# Designing a minibinder against a CENP-V/GFA domain protein

The site on this CENP-V/GFA domain-containing protein from Sphingomonadales poses a mixed chemical problem. Hydrophobic side chains and exposed backbone lie among closely spaced acidic and basic residues, so a binder has to cover the nonpolar surface while accommodating both kinds of charge. None of these binders was made or tested; all structures and binding effects are predictions.

Target sequence: MKRNGSCHCGAVQFTAKFPDERLVPSRCNCSICAMKGSAGVYVPLEALEVTRGRDELACYSFNTGAAKHHFCPTCDIHLFHQARSDPDKYAINAATLEGVHPYESFPEVPVFDGRRHVNDYGERRLAGCGSRPRRARSGPTG

The starting 72-residue minibinder, which met the site with its strands and loops: GIEALKKIIEELKKNYSVADAQILEGEYNYYAMVNLKKDGKPYYALLILPKDDPTGEDLEVQLTKIPAKQNQ

Here is the predicted structure of the unmutated complex.
């Protein structure tokens, strides 16, 4: 299943191949992921192709440089990153995919515990999950 | 519901040893995070079961190898 993606201004565009129509989003509570606030969907590195703006695409790395965060420097949109936990995959900001609106498309998203990073502890844990925002009148109903 | 997750965890035991299993109930899904080992190598499986899927036809299973630790 091939999908088109772009930043907000269109300067950077890419395609990504998914195994099927269902996207499986996740979030992480580590500091950089929490600051970005994005829901990520994963593909193998070879499944993603930058189709426009490769020379404009910027990269942020920190500490060891193992994680590589790719963003559009013109409109500040984070597009995808190569994470420490999954160096053979890209985590794509799902909101950059055509037709994907994370608050509407994903009723619930699991949150990995990035404060206990899988590479440091040898195990993966969930910190919780988050539902899409409810309308204001979805308080107590019974 | 949750019995479908337990059946998948039992099926994983055929090829992996289960080191740990965390089950989480959300509003729309059940989740299982299962830490596994095979041939001394660590893996994890994330299982996602929608609550409105009694047959488990839309059960999602993501099996991932945990990279070797690095000292840097």
């Amino acid at each position: 299943m091939k999908r088109n993606g772009s930043c907000h201004c269109g300067a950077v565009q890419f395609t990504a191949k998914f195994p099927d129509e269902r996207l499986v989003p996740s979030r992480c509570n580590c500091s950089i992921c929490a600051m970005k606030g994005s829901a990520g969907v994963y593909v193998p590195l070879e499944a993603l192709e930058v189709t426009r703006g490769r020379d404009e695409l910027a990269c942020y790395s920190f500490n060891t440089g193992a994680a590589k965060h790719h963003f559009c420097p013109t409109c500040d949109i984070h597009l995808f990153h190569q994470a420490r936990s999954d160096p053979d995959k890209y985590a794509i900001n799902a909101a950059t995919l055509e037709g994907v609106h994370p608050y509407e498309s994903f009723p619930e998203v699991p949150v990995f515990d990035g404060r206990r990073h899988v590479n440091d502890y040898g195990e993966r844990r969930l910190a919780g999950c988050g539902s899409r925002p409810r309308r204001a009148r979805s308080g107590p109903t019974g | 519901g949750i019995e479908a997750l337990k059946k998948i965890i039992e099926e994983l035991k055929k090829n992996y040893s289960v080191a740990d299993a965390q089950i989480l109930e959300g509003e729309y899904n059940y989740y299982a995070m299962v830490n596994l080992k095979k041939d001394g190598k660590p893996y994890y499986a994330l299982l996602i079961l929608p609550k409105d899927d009694p047959t488990g036809e839309d059960l999602e299973v993501q099996l991932t190898k945990i990279p070797a630790k690095q000292n840097q």

Substitutions always refer to the binder, and each design was built on and compared with the current lead.

## 1. L24H, Y31N, N35K and P67L

This set was predicted to weaken binding sharply, and no reliable complex emerged. Binder L24 had covered target G128 and C129, while Y31 had touched target P110 and C129 and hydrogen-bonded to E108. Binder N35 had bonded to the target backbone, and P67 was peripheral. Lost nonpolar coverage may have mattered, but no substitution was isolated.

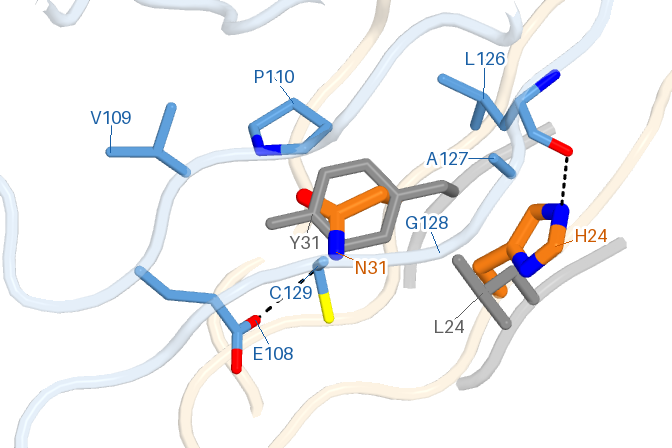
Binder Y31N and L24H near target E108, P110, G128 and C129, with old side chains gray, new ones orange and target residues blue. The close-ups each come from a single predicted structure, whose polar contacts are dashed; a bond that most other predictions lack is treated as absent in the text.

## 2. E27D, N29K, Y44E and T64N

Predicted binding again fell steeply, with no dependable placement of the binder. The substitutions shortened the acid that had paired with target R134, replaced an amide bonded to target E108, and removed a ring lying against target R124. Binder T64 had made little contact. Any of these changes could have contributed.

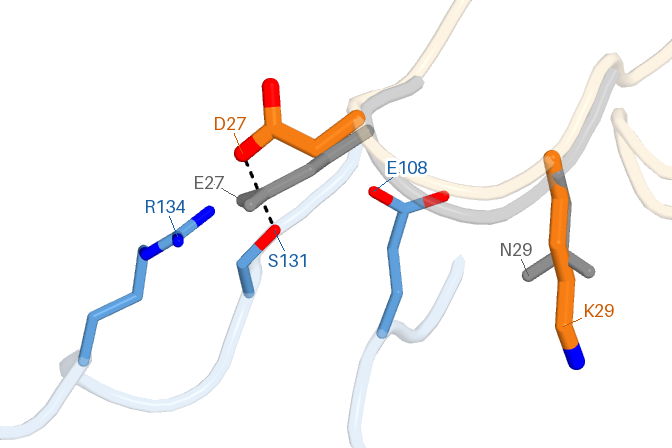
Binder E27D and N29K near target E108, S131 and R134.

## 3. E27R, N29Y, P42L and E60I

Together these were predicted to strengthen binding, and the design became the current lead. Binder R27 and Y29 kept their backbone hydrogen bonds to target E108 but traded side-chain polar bonds for packing, R27 against target S131 and R134, and Y29 against E108. Binder L42 settled onto target G122, and I60 offered target V24 a nonpolar partner. Better packing may have outweighed the loss of salt bridges at binder positions 27 and 58.

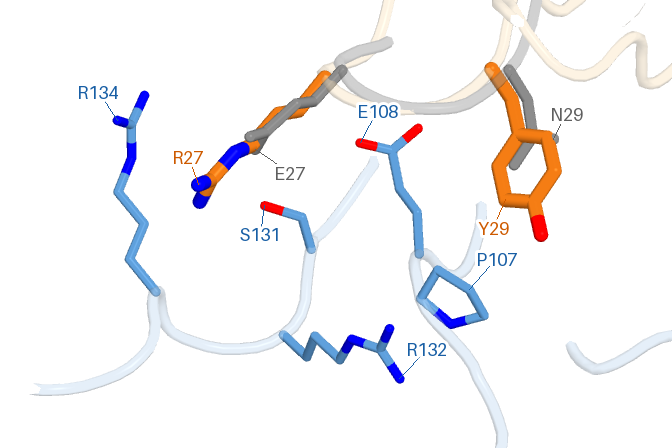
Binder E27R and N29Y beside target E108, S131 and R134.

## 4. N35E

This single substitution was predicted to weaken binding greatly. On the second strand, binder N35 had rested against target E123 and hydrogen-bonded to the R124 backbone; glutamate held neither contact. A carboxylate cannot donate a hydrogen bond as an amide does, and target E123 probably repelled it.

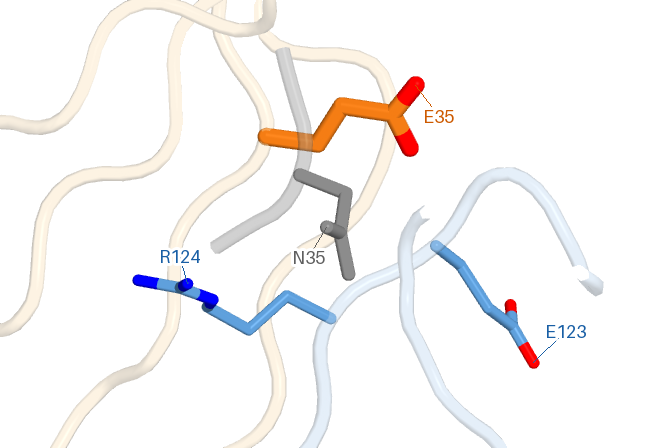
Binder N35E near target E123 and R124.

## 5. M33F

Phenylalanine was predicted to weaken binding. It touched the same target residues as methionine, F112 and R124 through L126, but binder Y31, L42 and L46 each lost a contact. The rigid ring may have disturbed packing that the flexible methionine accommodated.

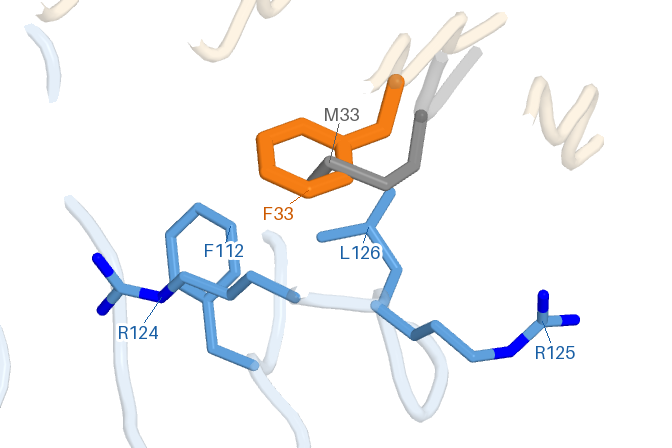
Binder M33F among target F112, R124, R125 and L126.

## 6. P67D

Aspartate was predicted to strengthen binding and was carried forward. In this binder loop, proline had only grazed target S85 and N119, whereas D67 formed a backbone hydrogen bond to N119. Removing proline frees a backbone NH and loosens the chain, which may have mattered more than the added charge.

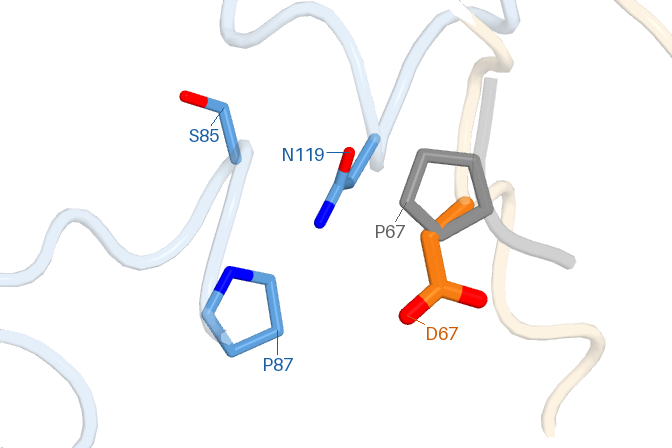
Binder P67D near target S85, P87 and N119.

## 7. R27L

Predicted binding was essentially unchanged, so R27 stayed. Leucine kept the backbone bond to target E108 and the contact with S131, and touched P133 instead of R134. Removing the like-charge pairing brought no net gain, suggesting some tolerance at this loop position.

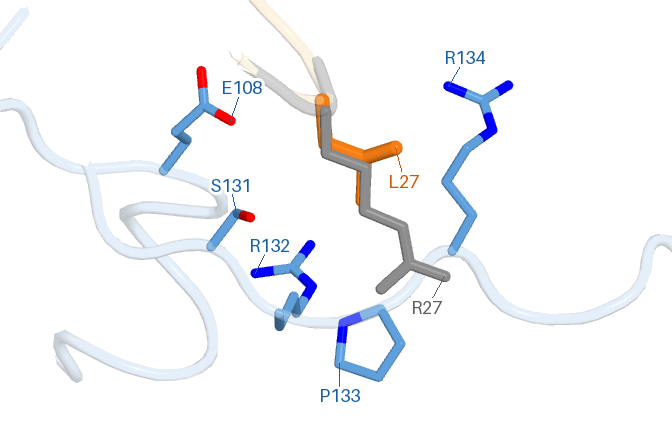
Binder R27L beside target E108, S131, P133 and R134.

## 8. L42V

The smaller side chain was predicted to weaken binding. From the third strand, valine scarcely reached target G122, and binder I66 also lost contact there. Glycine leaves the backbone exposed, and leucine's extra length probably helped cover it.

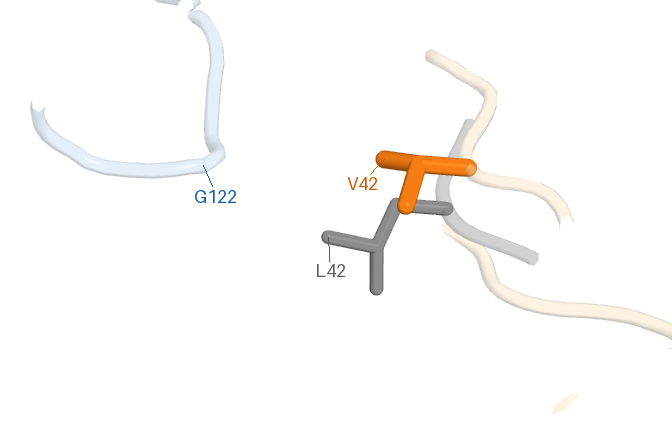
Binder L42V near target G122.

## 9. L24F, G26Y, Y29E and D58E

A large loss of predicted binding followed, and the complex could not be modelled reliably. Rings at binder positions 24 and 26 may have crowded the surface around target C129, while E29 put an acid where tyrosine had met target E108. Binder D58 had only brushed target R22. The individual effects remained unresolved.

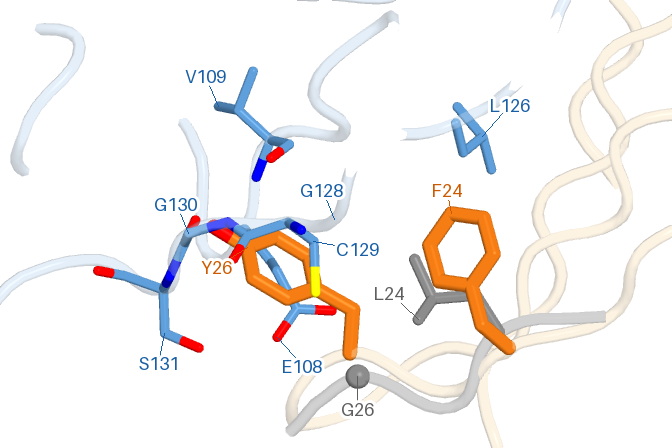
Binder G26Y and L24F near target E108, L126 and C129, with the variant laid onto the earlier design's pose.

## 10. A4P, L5I, E25D and T64N

This combination was predicted to strengthen binding and became the current lead. Binder N64, on the fourth strand, hydrogen-bonded to target K89, which threonine had hardly reached. The two helix positions and position 25 made no lasting target contact before or after. The new bond was a plausible cause, although T64N was never tried alone.

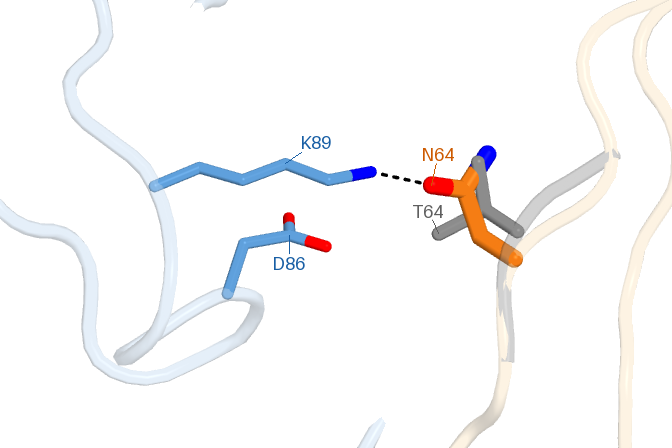
Binder T64N near target D86 and K89.

## 11. D20L, R27S, Y29Q and N35L

These were predicted to weaken binding severely, despite removing like-charge pairings with target E123 and R134. Binder S27 and Q29 kept their backbone bonds to target E108 but lost their packing, and L20 made no stable contact. Binder L35 lacked the bond to the target R124 backbone, echoing design 4.

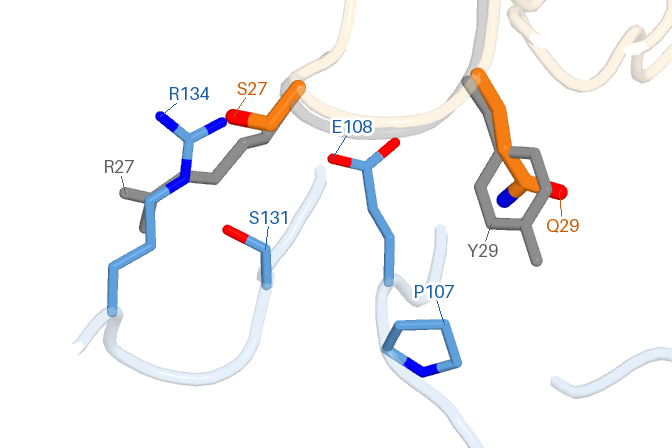
Binder R27S and Y29Q near target P107, E108, S131 and R134.

## 12. A21I

Isoleucine left predicted binding about the same and was not retained. Neither side chain at this first-strand position engaged the target.

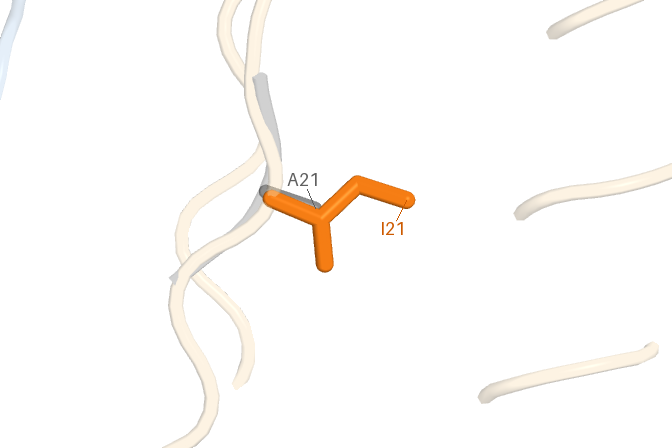
Binder A21I, with no target residue close enough to draw.

## 13. D58E, I60L, N64W and N71R

The group was predicted to weaken binding substantially. Binder E58 gained a salt bridge to target R22, L60 shifted from target V24 to R22, and R71 found no partner. Binder W64 gave up the hydrogen bond to target K89 to lie against target Y42, K89 and F112. Meanwhile, binder Y31 lost target L126, and I66 lost target G122 and E123, so the new contacts may have displaced more useful ones.

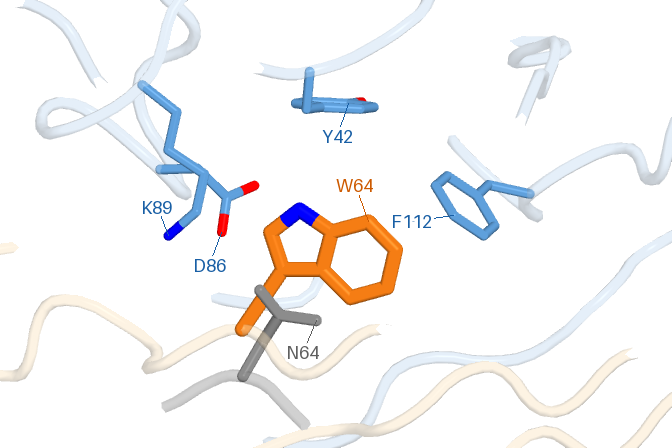
Binder N64W among target Y42, D86, K89 and F112.

## 14. R27K, L42I, D58Q and I66Y

Binding was predicted to be much weaker. Binder K27 and I42 preserved the earlier contacts, and Q58 added a backbone bond to target R22. Binder Y66 kept target V118 and bonded to N119, but left G122 and E123. That shift may have been costly, though the contacts did not clearly explain so large a loss.

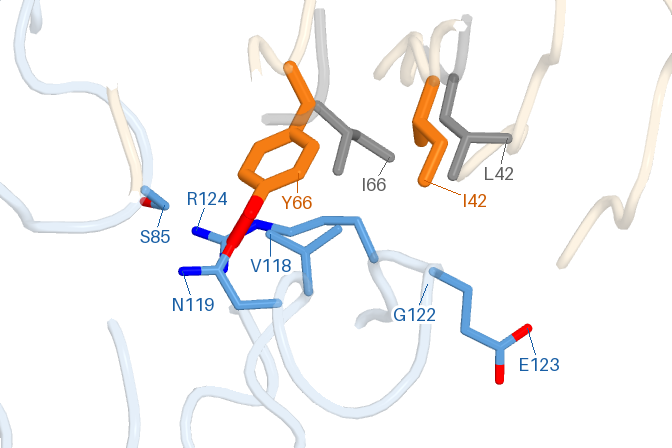
Binder I66Y and L42I near target V118, N119, G122 and E123.

## 15. R27E, Y29N, D67P and N71Q

This partial return to the starting sequence was predicted to weaken binding. Binder E27 and N29 regained side-chain hydrogen bonds to target S131 and E108, respectively, but lost packing. Binder P67 lay against target S85 and P87, Q71 made no lasting contact, and I66 again left target G122 and E123. The result was consistent with designs 3 and 6.

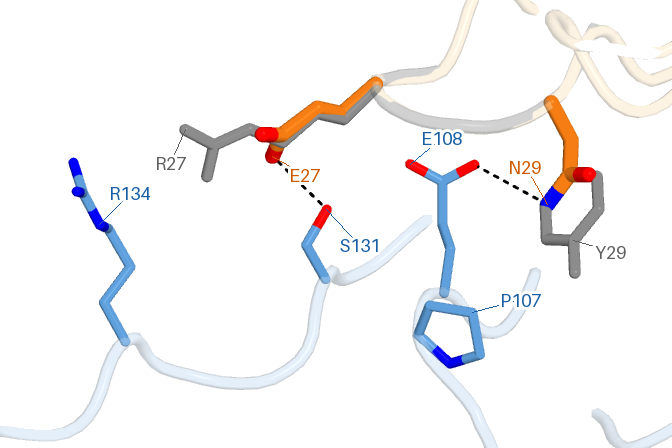
Binder R27E and Y29N beside target P107, E108, S131 and R134.

## 16. K6Y

Tyrosine made no appreciable difference to predicted binding, and lysine stayed. Neither residue at this helix position held contact with the target.

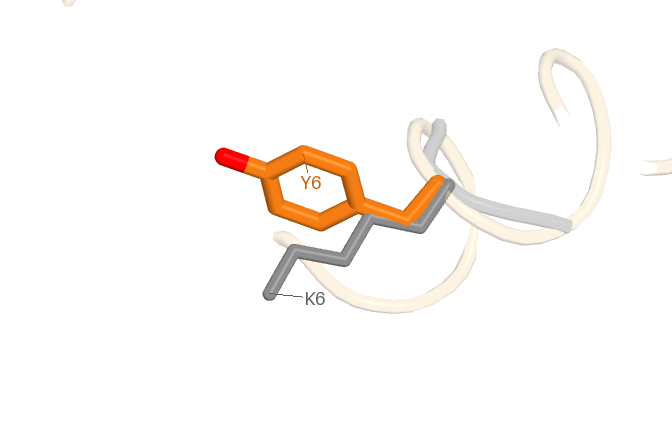
Binder K6Y, with no target residue within drawing range.

## 17. L24I

Predicted binding held roughly level, and the current lead stood. Isoleucine kept target L126 but lost G128 and C129, suggesting that full coverage of those two residues was not essential.

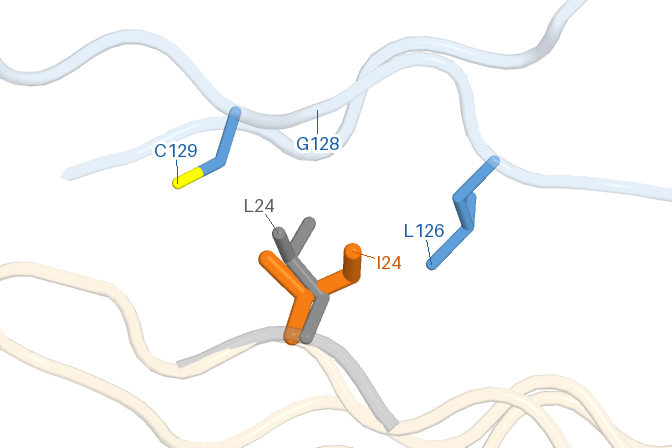
Binder L24I near target L126, G128 and C129.

## What the target wants from a binder

Design 10 was the best overall, combining the substitutions of designs 3, 6 and 10. Its interface was modelled with confidence, and it was predicted to bind far more strongly than the starting design.

Final sequence: GIEPIKKIIEELKKNYSVADAQILDGRYYYYAMVNLKKDGKLYYALLILPKDDPTGEDLIVQLNKIDAKQNQ

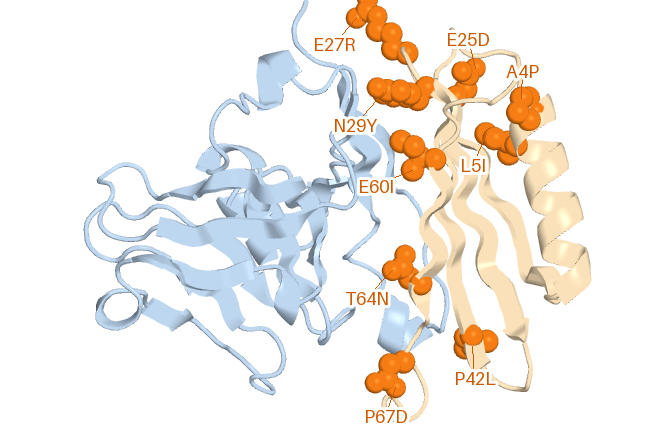
The final complex, with the target pale blue, the binder pale orange and side chains that differ from the start as orange spheres.

The predictions favored a nonpolar center, with binder L24, Y31, M33 and L46 covering the target patch around P110, F112, L126 and C129. Flexible methionine was preferred to phenylalanine at binder position 33, while position 24 accepted either leucine or isoleucine. Binder L42 appeared to need its reach to target G122, and I66 covered the same region.

Around this center, the predictions favored neutral amides, most clearly binder N35 bonded to the target R124 backbone and, less certainly, N64 bonded to target K89. Binder residues 27 to 29 held target E108 through their backbone, with position 27 accepting arginine or leucine. Binder Y29 and I60 were supported only as part of a group, whereas aspartate beat proline at position 67 on its own.

The clearest things to avoid were an acid at binder position 35, a rigid ring at 33 and a shorter side chain at 42. Combinations that put large aromatics at 26, 64 or 66 were also disfavored, even where they added contacts elsewhere.